Mutating a nanobody against a nitrogenase cofactor biosynthesis protein

The target is the dinitrogenase iron-molybdenum cofactor biosynthesis protein from Eubacteriales.

Target sequence: MTYRVALASSDGIVVNRHFGKSEKFQIYEVNDEHEAKFIEERENTPSCQEFEHSEEALLKTIKVIKDCRVVFVSRIGAGAYDELRRHGIEAFEMVREVNEIIEKLKKTNIKYLS

Starting nanobody, numbered sequentially along the chain: QVQLQESGGGLVQAGGSLRLSCAASGRSVSDYGTGWFRQAPGKEREFVAAVDGRFGNTYYADSVKGRFTISRDNAKNTVFLQMNSLKPEDTAVYYCAGGGKLGGPLSEDFFDYWGKGTQVTVSS

Predicted starting complex, target first:
């Protein structure tokens, strides 16, 4: 009855990072009592940081957020989007304040996350 | 900014079909997710169907799966809702709504742009 949310943010305030370039994810937990709490900031080595792009680098980034139901990013490529969905993670492109997104999620039935 | 205008509503007998249109202006419908919501008298507005802007993935409420089809025509900058096998329970005002670039969660709180709605009435 709870789920986790990842948000690609360089400053913890705004979702502002492309999925493949995110060095940090903010992790929140939302429950069925319409409550949310910050869990932790997770470090990540970006999958698009180097000249080479590999499936291995993408899978490492997905492992960082494997416990999350959804991820909010500023941008995501089709390949990464498809791979996230294969791991049960829905991605949304949304450049907004983290707190704004979390407040909206607190009012959202979990069935609307897919 | 985006402006949305619905059309195609009306009165139809149970088992019939209607096609709703949502004409968009301001930005291409390929740049944001578009969806349909409906509100029956005395009920809260509920999600019906959506198509995301970038990848064209479609999503449906369980109550309409298999009967309704959402599609878009980028040349006309228009999103359509084909409604088949209509039931009296489908009677509602249908609203077109637009969200973020890939879309967002399917609740109304994540949609920024709204049309004025078009009435659909299904008689038994």
């Amino acid at each position: 009855m709870t789920y986790r949310v990842a948000l690609a943010s360089s400053d913890g305030i705004v979702v502002n990072r492309h999925f493949g370039k995110s060095e940090k994810f903010q992790i929140y937990e939302v429950n069925d009592e319409h409550e949310a709490k910050f869990i932790e900031e997770r470090e990540n080595t970006p999958s698009c940081q180097e000249f080479e792009h590999s499936e291995e680098a993408l899978l490492k980034t997905i492992k960082v957020i494997k416990d999350c139901r959804v991820v909010f990013v500023s941008r995501i490529g089709a390949g990464a989007y498809d791979e996230l969905r294969r791991h049960g993670i829905e991605a949304f492109e949304m450049v907004r304040e983290v707190n704004e997104i979390i407040e909206k999620l607190k009012k959202t039935n979990i069935k609307y996350l897919s | 900014q985006v402006q949305l205008q619905e059309s195609g509503g009306g009165l139809v007998q149970a088992g019939g079909s209607l096609r709703l249109s949502c004409a968009a202006s301001g930005r291409s419908v390929s740049d944001y997710g578009t969806g349909w919501f409906r509100q029956a008298p005395g009920k809260e507005r509920e999600f019906v169907a959506a198509v995301d802007g970038r990848f064209g993935n479609t999503y449906y409420a369980d109550s309409v799966k298999g009967r309704f089809t959402i599609s878009r025509d980028n040349a006309k900058n228009t999103v359509f809702l084909q409604m088949n096998s209509l039931k009296p329970e489908d009677t509602a005002v249908y609203y077109c709504a637009g969200g973020g670039k890939l879309g967002g969660p399917l609740s109304e709180d994540f949609f920024d742009y709204w049309g004025k709605g078009t009435q659909v009435t299904v008689s038994s």

Every structure and outcome here comes from computational prediction, with no laboratory measurement behind it.

The starting nanobody is the first template, meaning the best design so far. How does a candidate with Y59F, L102Y and S107G compare?

Prediction: It ranks far lower. In CDR2, F59 lacks the hydroxyl that hydrogen-bonds to target Y81. In CDR3, Y102 trades target Y81 for F92, and G107 gives up serine's hydrogen bond to target T108. Any of these could contribute.

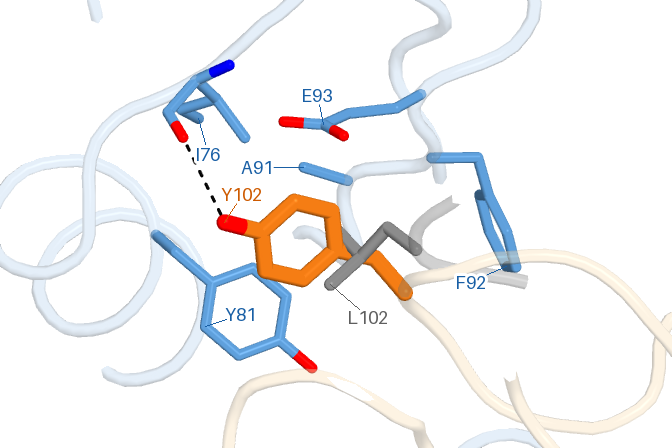
L102Y near target Y81, F92 and E93, with the old side chain gray, the new one orange and target residues blue. Here and below, any dashes link polar atoms that lie close in one sampled model; the text goes by what most predictions agree on, which may be fewer bonds.

What happens with N57S and F110Q?

Prediction: This candidate is a much poorer predicted binder. In the template, N57 hydrogen-bonds to target Y81, while F110 in CDR3 rests against target M94, K104 and L105. Polar glutamine may suit that largely hydrophobic patch badly, but no reliable pose emerges to show it.

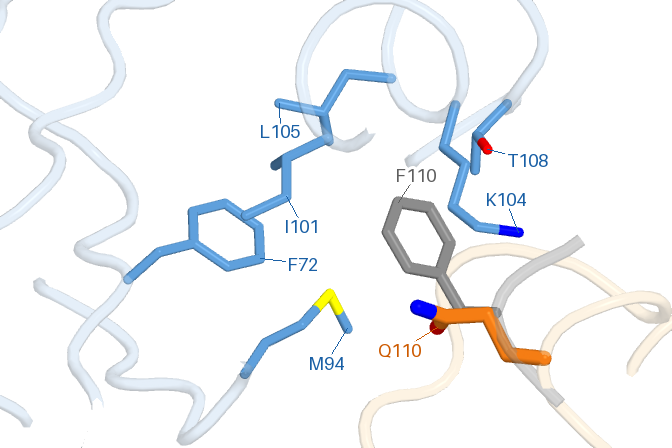
F110Q among target F72, M94, K104 and L105.

How do the CDR2 mutations R54P and Y59G fare?

Prediction: They are predicted to be severely damaging. R54 forms a salt bridge with target E93 and a hydrogen bond to the target I76 backbone, while Y59 bonds to target Y81. Neither replacement keeps a steady contact, probably because both lack the reach and polar groups.

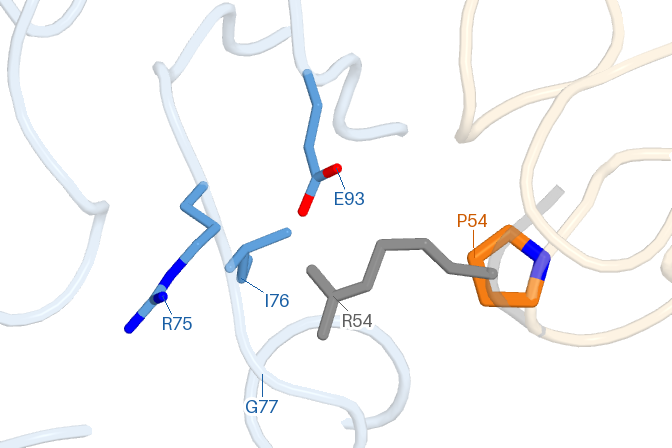
R54P near target R75, I76 and E93.

What if Y59F is paired with G104R in CDR3?

Prediction: The candidate falls far below the template. R104 reaches target E90, but position 59 again loses its bond to target Y81, and binder P105 leaves target F72, F92 and L113. Replacing a flexible glycine may reshape the loop.

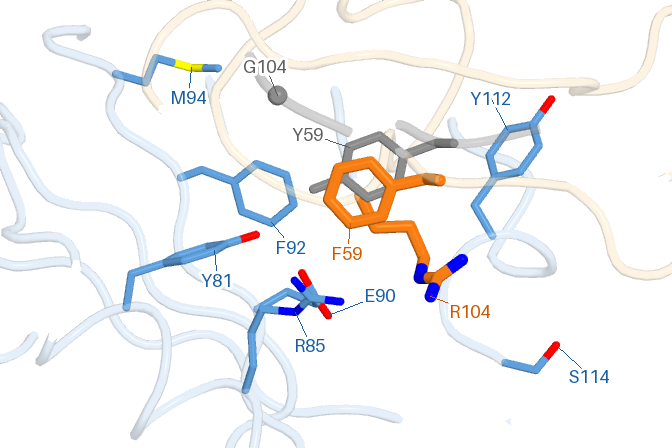
Y59F and G104R with target Y81, R85, E90 and F92.

Where does a candidate with F55V, L102E and S107G rank?

Prediction: It ranks much lower. The template lays F55 against target A78 and Y81, and L102 against target Y81 and E93. Valine offers less surface, and glutamate could repel E93, though the candidate cannot be placed with confidence.

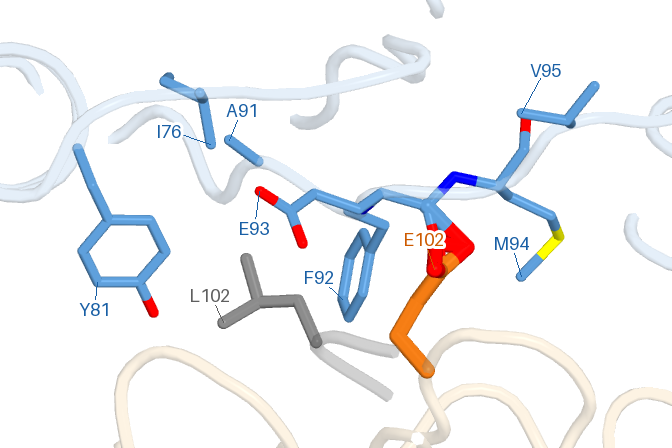
L102E beside target Y81, F92 and E93.

What follows from R54K and F110Y?

Prediction: The pair is predicted to be highly damaging. Lysine keeps the charge but may not reproduce arginine's bonds to target I76 and E93, while tyrosine adds a hydroxyl to the ring lying against target M94 and L105. With no dependable pose, the cause stays open.

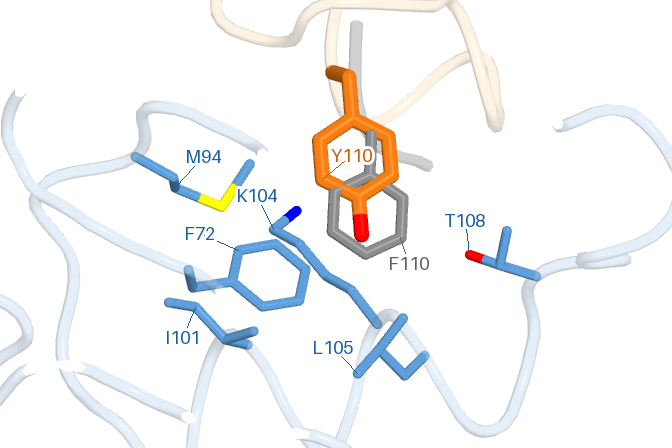
F110Y among target M94, K104, L105 and T108.

How does the nanobody respond to G104P and D112R, both in CDR3?

Prediction: It becomes a far poorer predicted binder. Binder D112 forms a salt bridge with target R96, which arginine would be expected to repel, and proline restricts the backbone where glycine leaves it free. Both explanations are tentative because the new pose is uncertain.

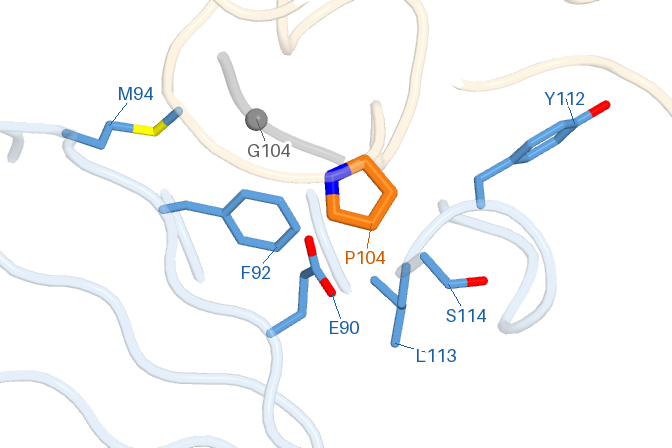
G104P, with the variant laid onto the earlier design's pose, near target E90, F92 and M94.

What do L102I and F110L do together?

Prediction: They lower the ranking sharply. L102 lies against target Y81 and E93, and F110 against the patch around target M94. Both replacements are still hydrophobic, suggesting that shape or size also matters, but their contacts cannot be modelled reliably.

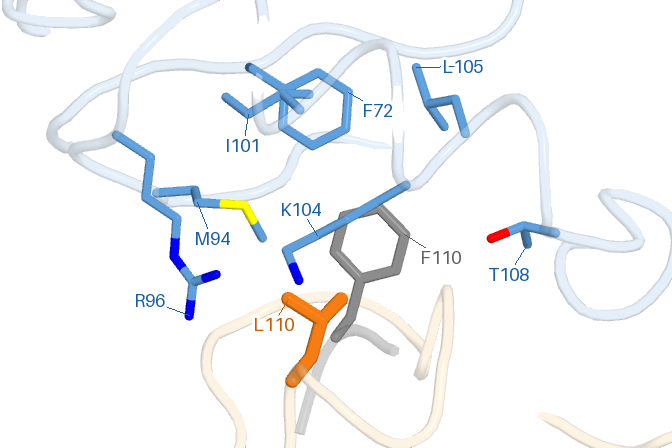
F110L near target F72, M94 and L105.

How does a candidate with the CDR3 mutations G100Q, K101S and P105G compare?

Prediction: It ranks lower. Q100 gains contact with target M94, and S101 hydrogen-bonds to target E93. However, G105 loses proline's packing against target F72, F92 and L113, which may outweigh those gains.

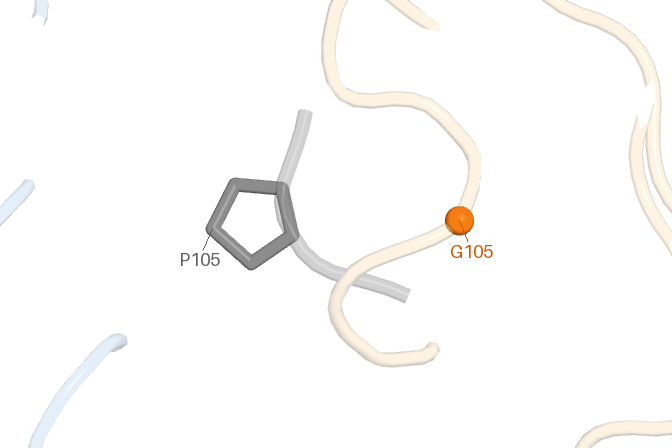
P105G, with the old binder laid onto the new pose and no target residue close enough to draw.

What is the effect of F55K with S107T?

Prediction: The result is a poorer predicted binder. T107 preserves serine's contacts with target T108 and Y112. K55 swaps packing against target A78 and Y81 for a salt bridge to D82, and binder R54 loses packing too, so the cost plausibly lies in CDR2.

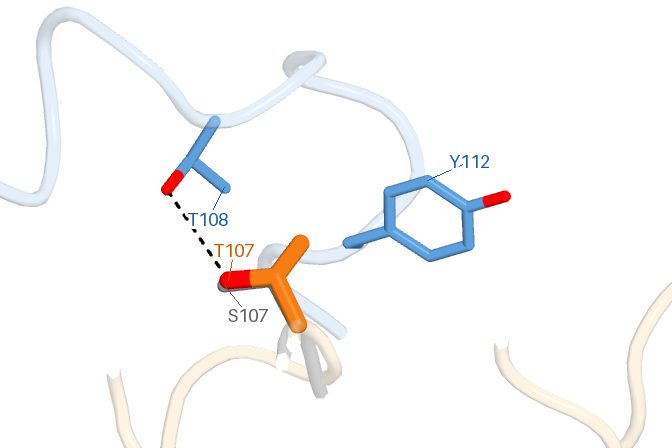
S107T beside target T108 and Y112.

How do S107G and D112W fare?

Prediction: They are predicted to be strongly damaging. They remove the hydroxyl that bonds to target T108 and the charge that pairs with target R96. Either loss could matter, and no trustworthy pose is available to distinguish them.

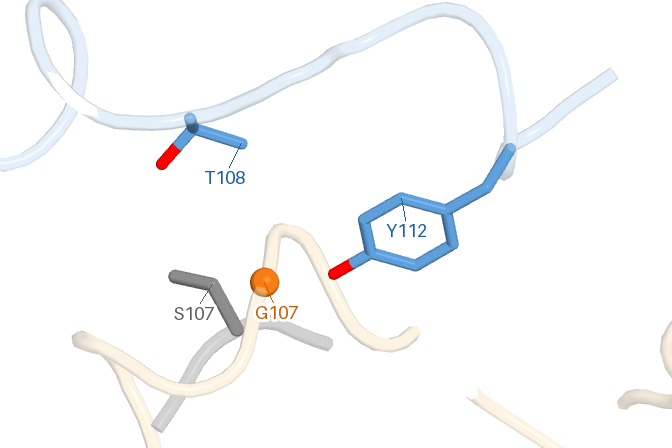
S107G beside target T108 and Y112.

What happens when CDR3 takes G100P, L106Q and D109W?

Prediction: The candidate ranks higher and becomes the template. W109 replaces a salt bridge to target K107 with packing against it, Q106 keeps the backbone hydrogen bond to target Y112, and P100 only grazes the target. Binder L102 gains a backbone bond with target E93, although Y59 loses its bond to target Y81. Proline may steady the loop while tryptophan covers the lysine's hydrocarbon stem, but no mutation can be credited alone.

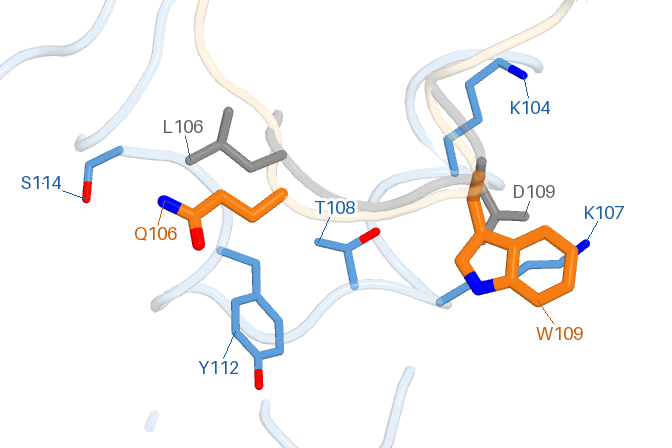
D109W and L106Q with target K104, K107, T108 and Y112.

On this template, what do V29I and F110W do?

Prediction: They give a better predicted binder, and both are carried forward. W110 keeps the packing against target F72, M94, K104, L105 and L113 and adds a hydrogen bond to T108. Binder W109 also engages that threonine as S107 lets go. Since I29 in CDR1 makes no lasting contact, the likelier contributor is tryptophan, whose broad ring carries a hydrogen-bond donor.

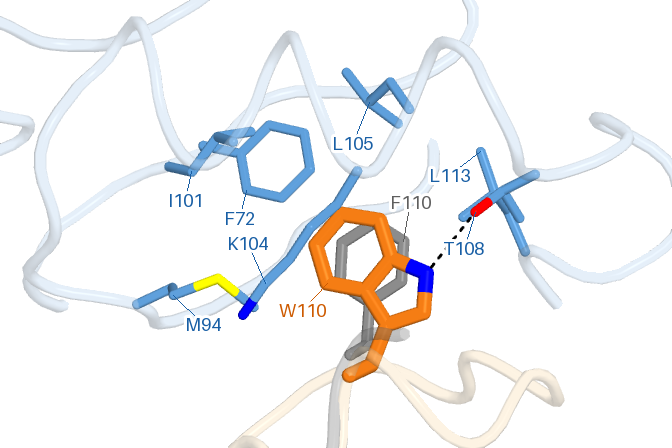
F110W among target F72, M94, L105, T108 and L113.

Where does a candidate adding K101R and F111Y in CDR3 rank?

Prediction: It ranks higher and takes over as the template. Like the lysine, R101 sits near the positive target R75, but it also forms a salt bridge and a backbone hydrogen bond with target E93. These may explain the gain, though Y111, which has no steady target contact, could act indirectly.

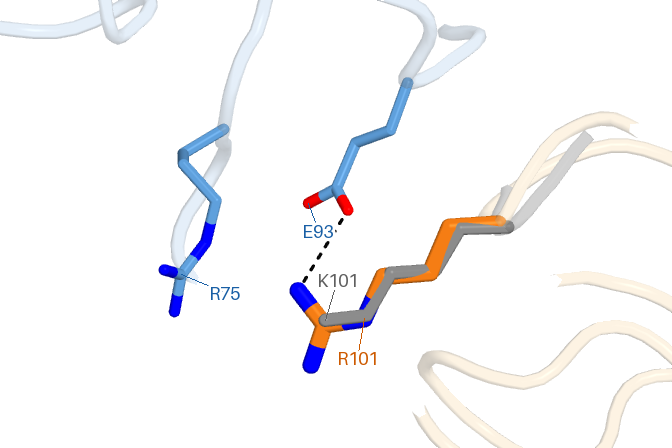
K101R with target R75 and E93.

What comes of N57F together with Q106L, which restores the original leucine?

Prediction: This candidate is a much poorer predicted binder than the template. F57 touches target Y81 without asparagine's hydrogen bond. L106 lies against target F92, losing the bonds to the target backbone at Y112 and S114, and binder R101 loses its backbone bond to target E93. Leucine does bond to Y112 in the starting design, so its effect probably depends on the surrounding mutations.

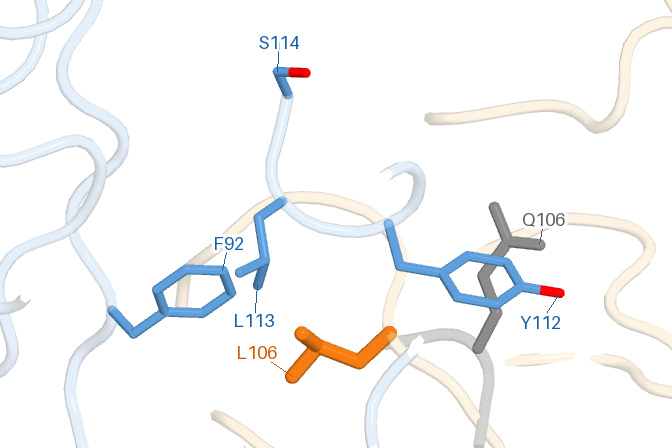
Q106L near target F92, Y112, L113 and S114.

How do N57D and W109L compare with the template?

Prediction: They are predicted to be damaging and are not kept. D57 loses the hydrogen bond to target Y81. L109 still touches target K107 but lacks tryptophan's packing and hydrogen bonds at target K104 and T108, suggesting that it covers too little of this surface.

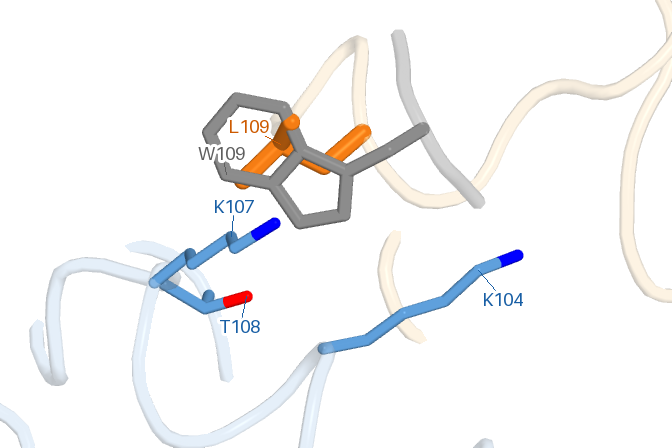
W109L beside target K104, K107 and T108.

The best design overall carries V29I, G100P, K101R, L106Q, D109W, F110W and F111Y. It ranks far above the start, and its interface is predicted with confidence.

Final sequence: QVQLQESGGGLVQAGGSLRLSCAASGRSISDYGTGWFRQAPGKEREFVAAVDGRFGNTYYADSVKGRFTISRDNAKNTVFLQMNSLKPEDTAVYYCAGGPRLGGPQSEWWYDYWGKGTQVTVSS

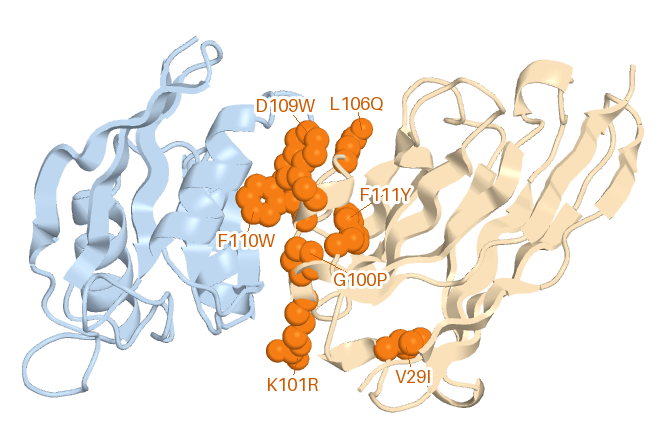
The final complex, with the target pale blue, the binder pale orange and side chains that differ from the start as orange spheres.

For this target, the predictions favor an interface carried mainly by CDR3, with large aromatic side chains at binder positions 109 and 110. W110 covers the patch formed by target F72, M94, I101, K104, L105 and L113, while W109 lies along target K104, K107 and T108. Around them, binder R101 and L102 pair with the target strand at E93, Q106 bonds to the target backbone at Y112 and S114, and acidic D112 meets target R96. Prolines at binder positions 100 and 105 add nonpolar contact. In CDR2, the favored pattern is arginine at 54 for target E93, an aromatic ring at 55 for target A78 and Y81, and an amide at 57 to hydrogen-bond with that tyrosine.

The predictions disfavor candidates that replace binder R54, F55, N57, Y59, L102, G104, P105 or D112, or that put glycine at 107, leucine at 109, or glutamine, leucine or tyrosine at 110. Because every mutation comes with others, these preferences apply to combinations, and the share of each position remains an inference.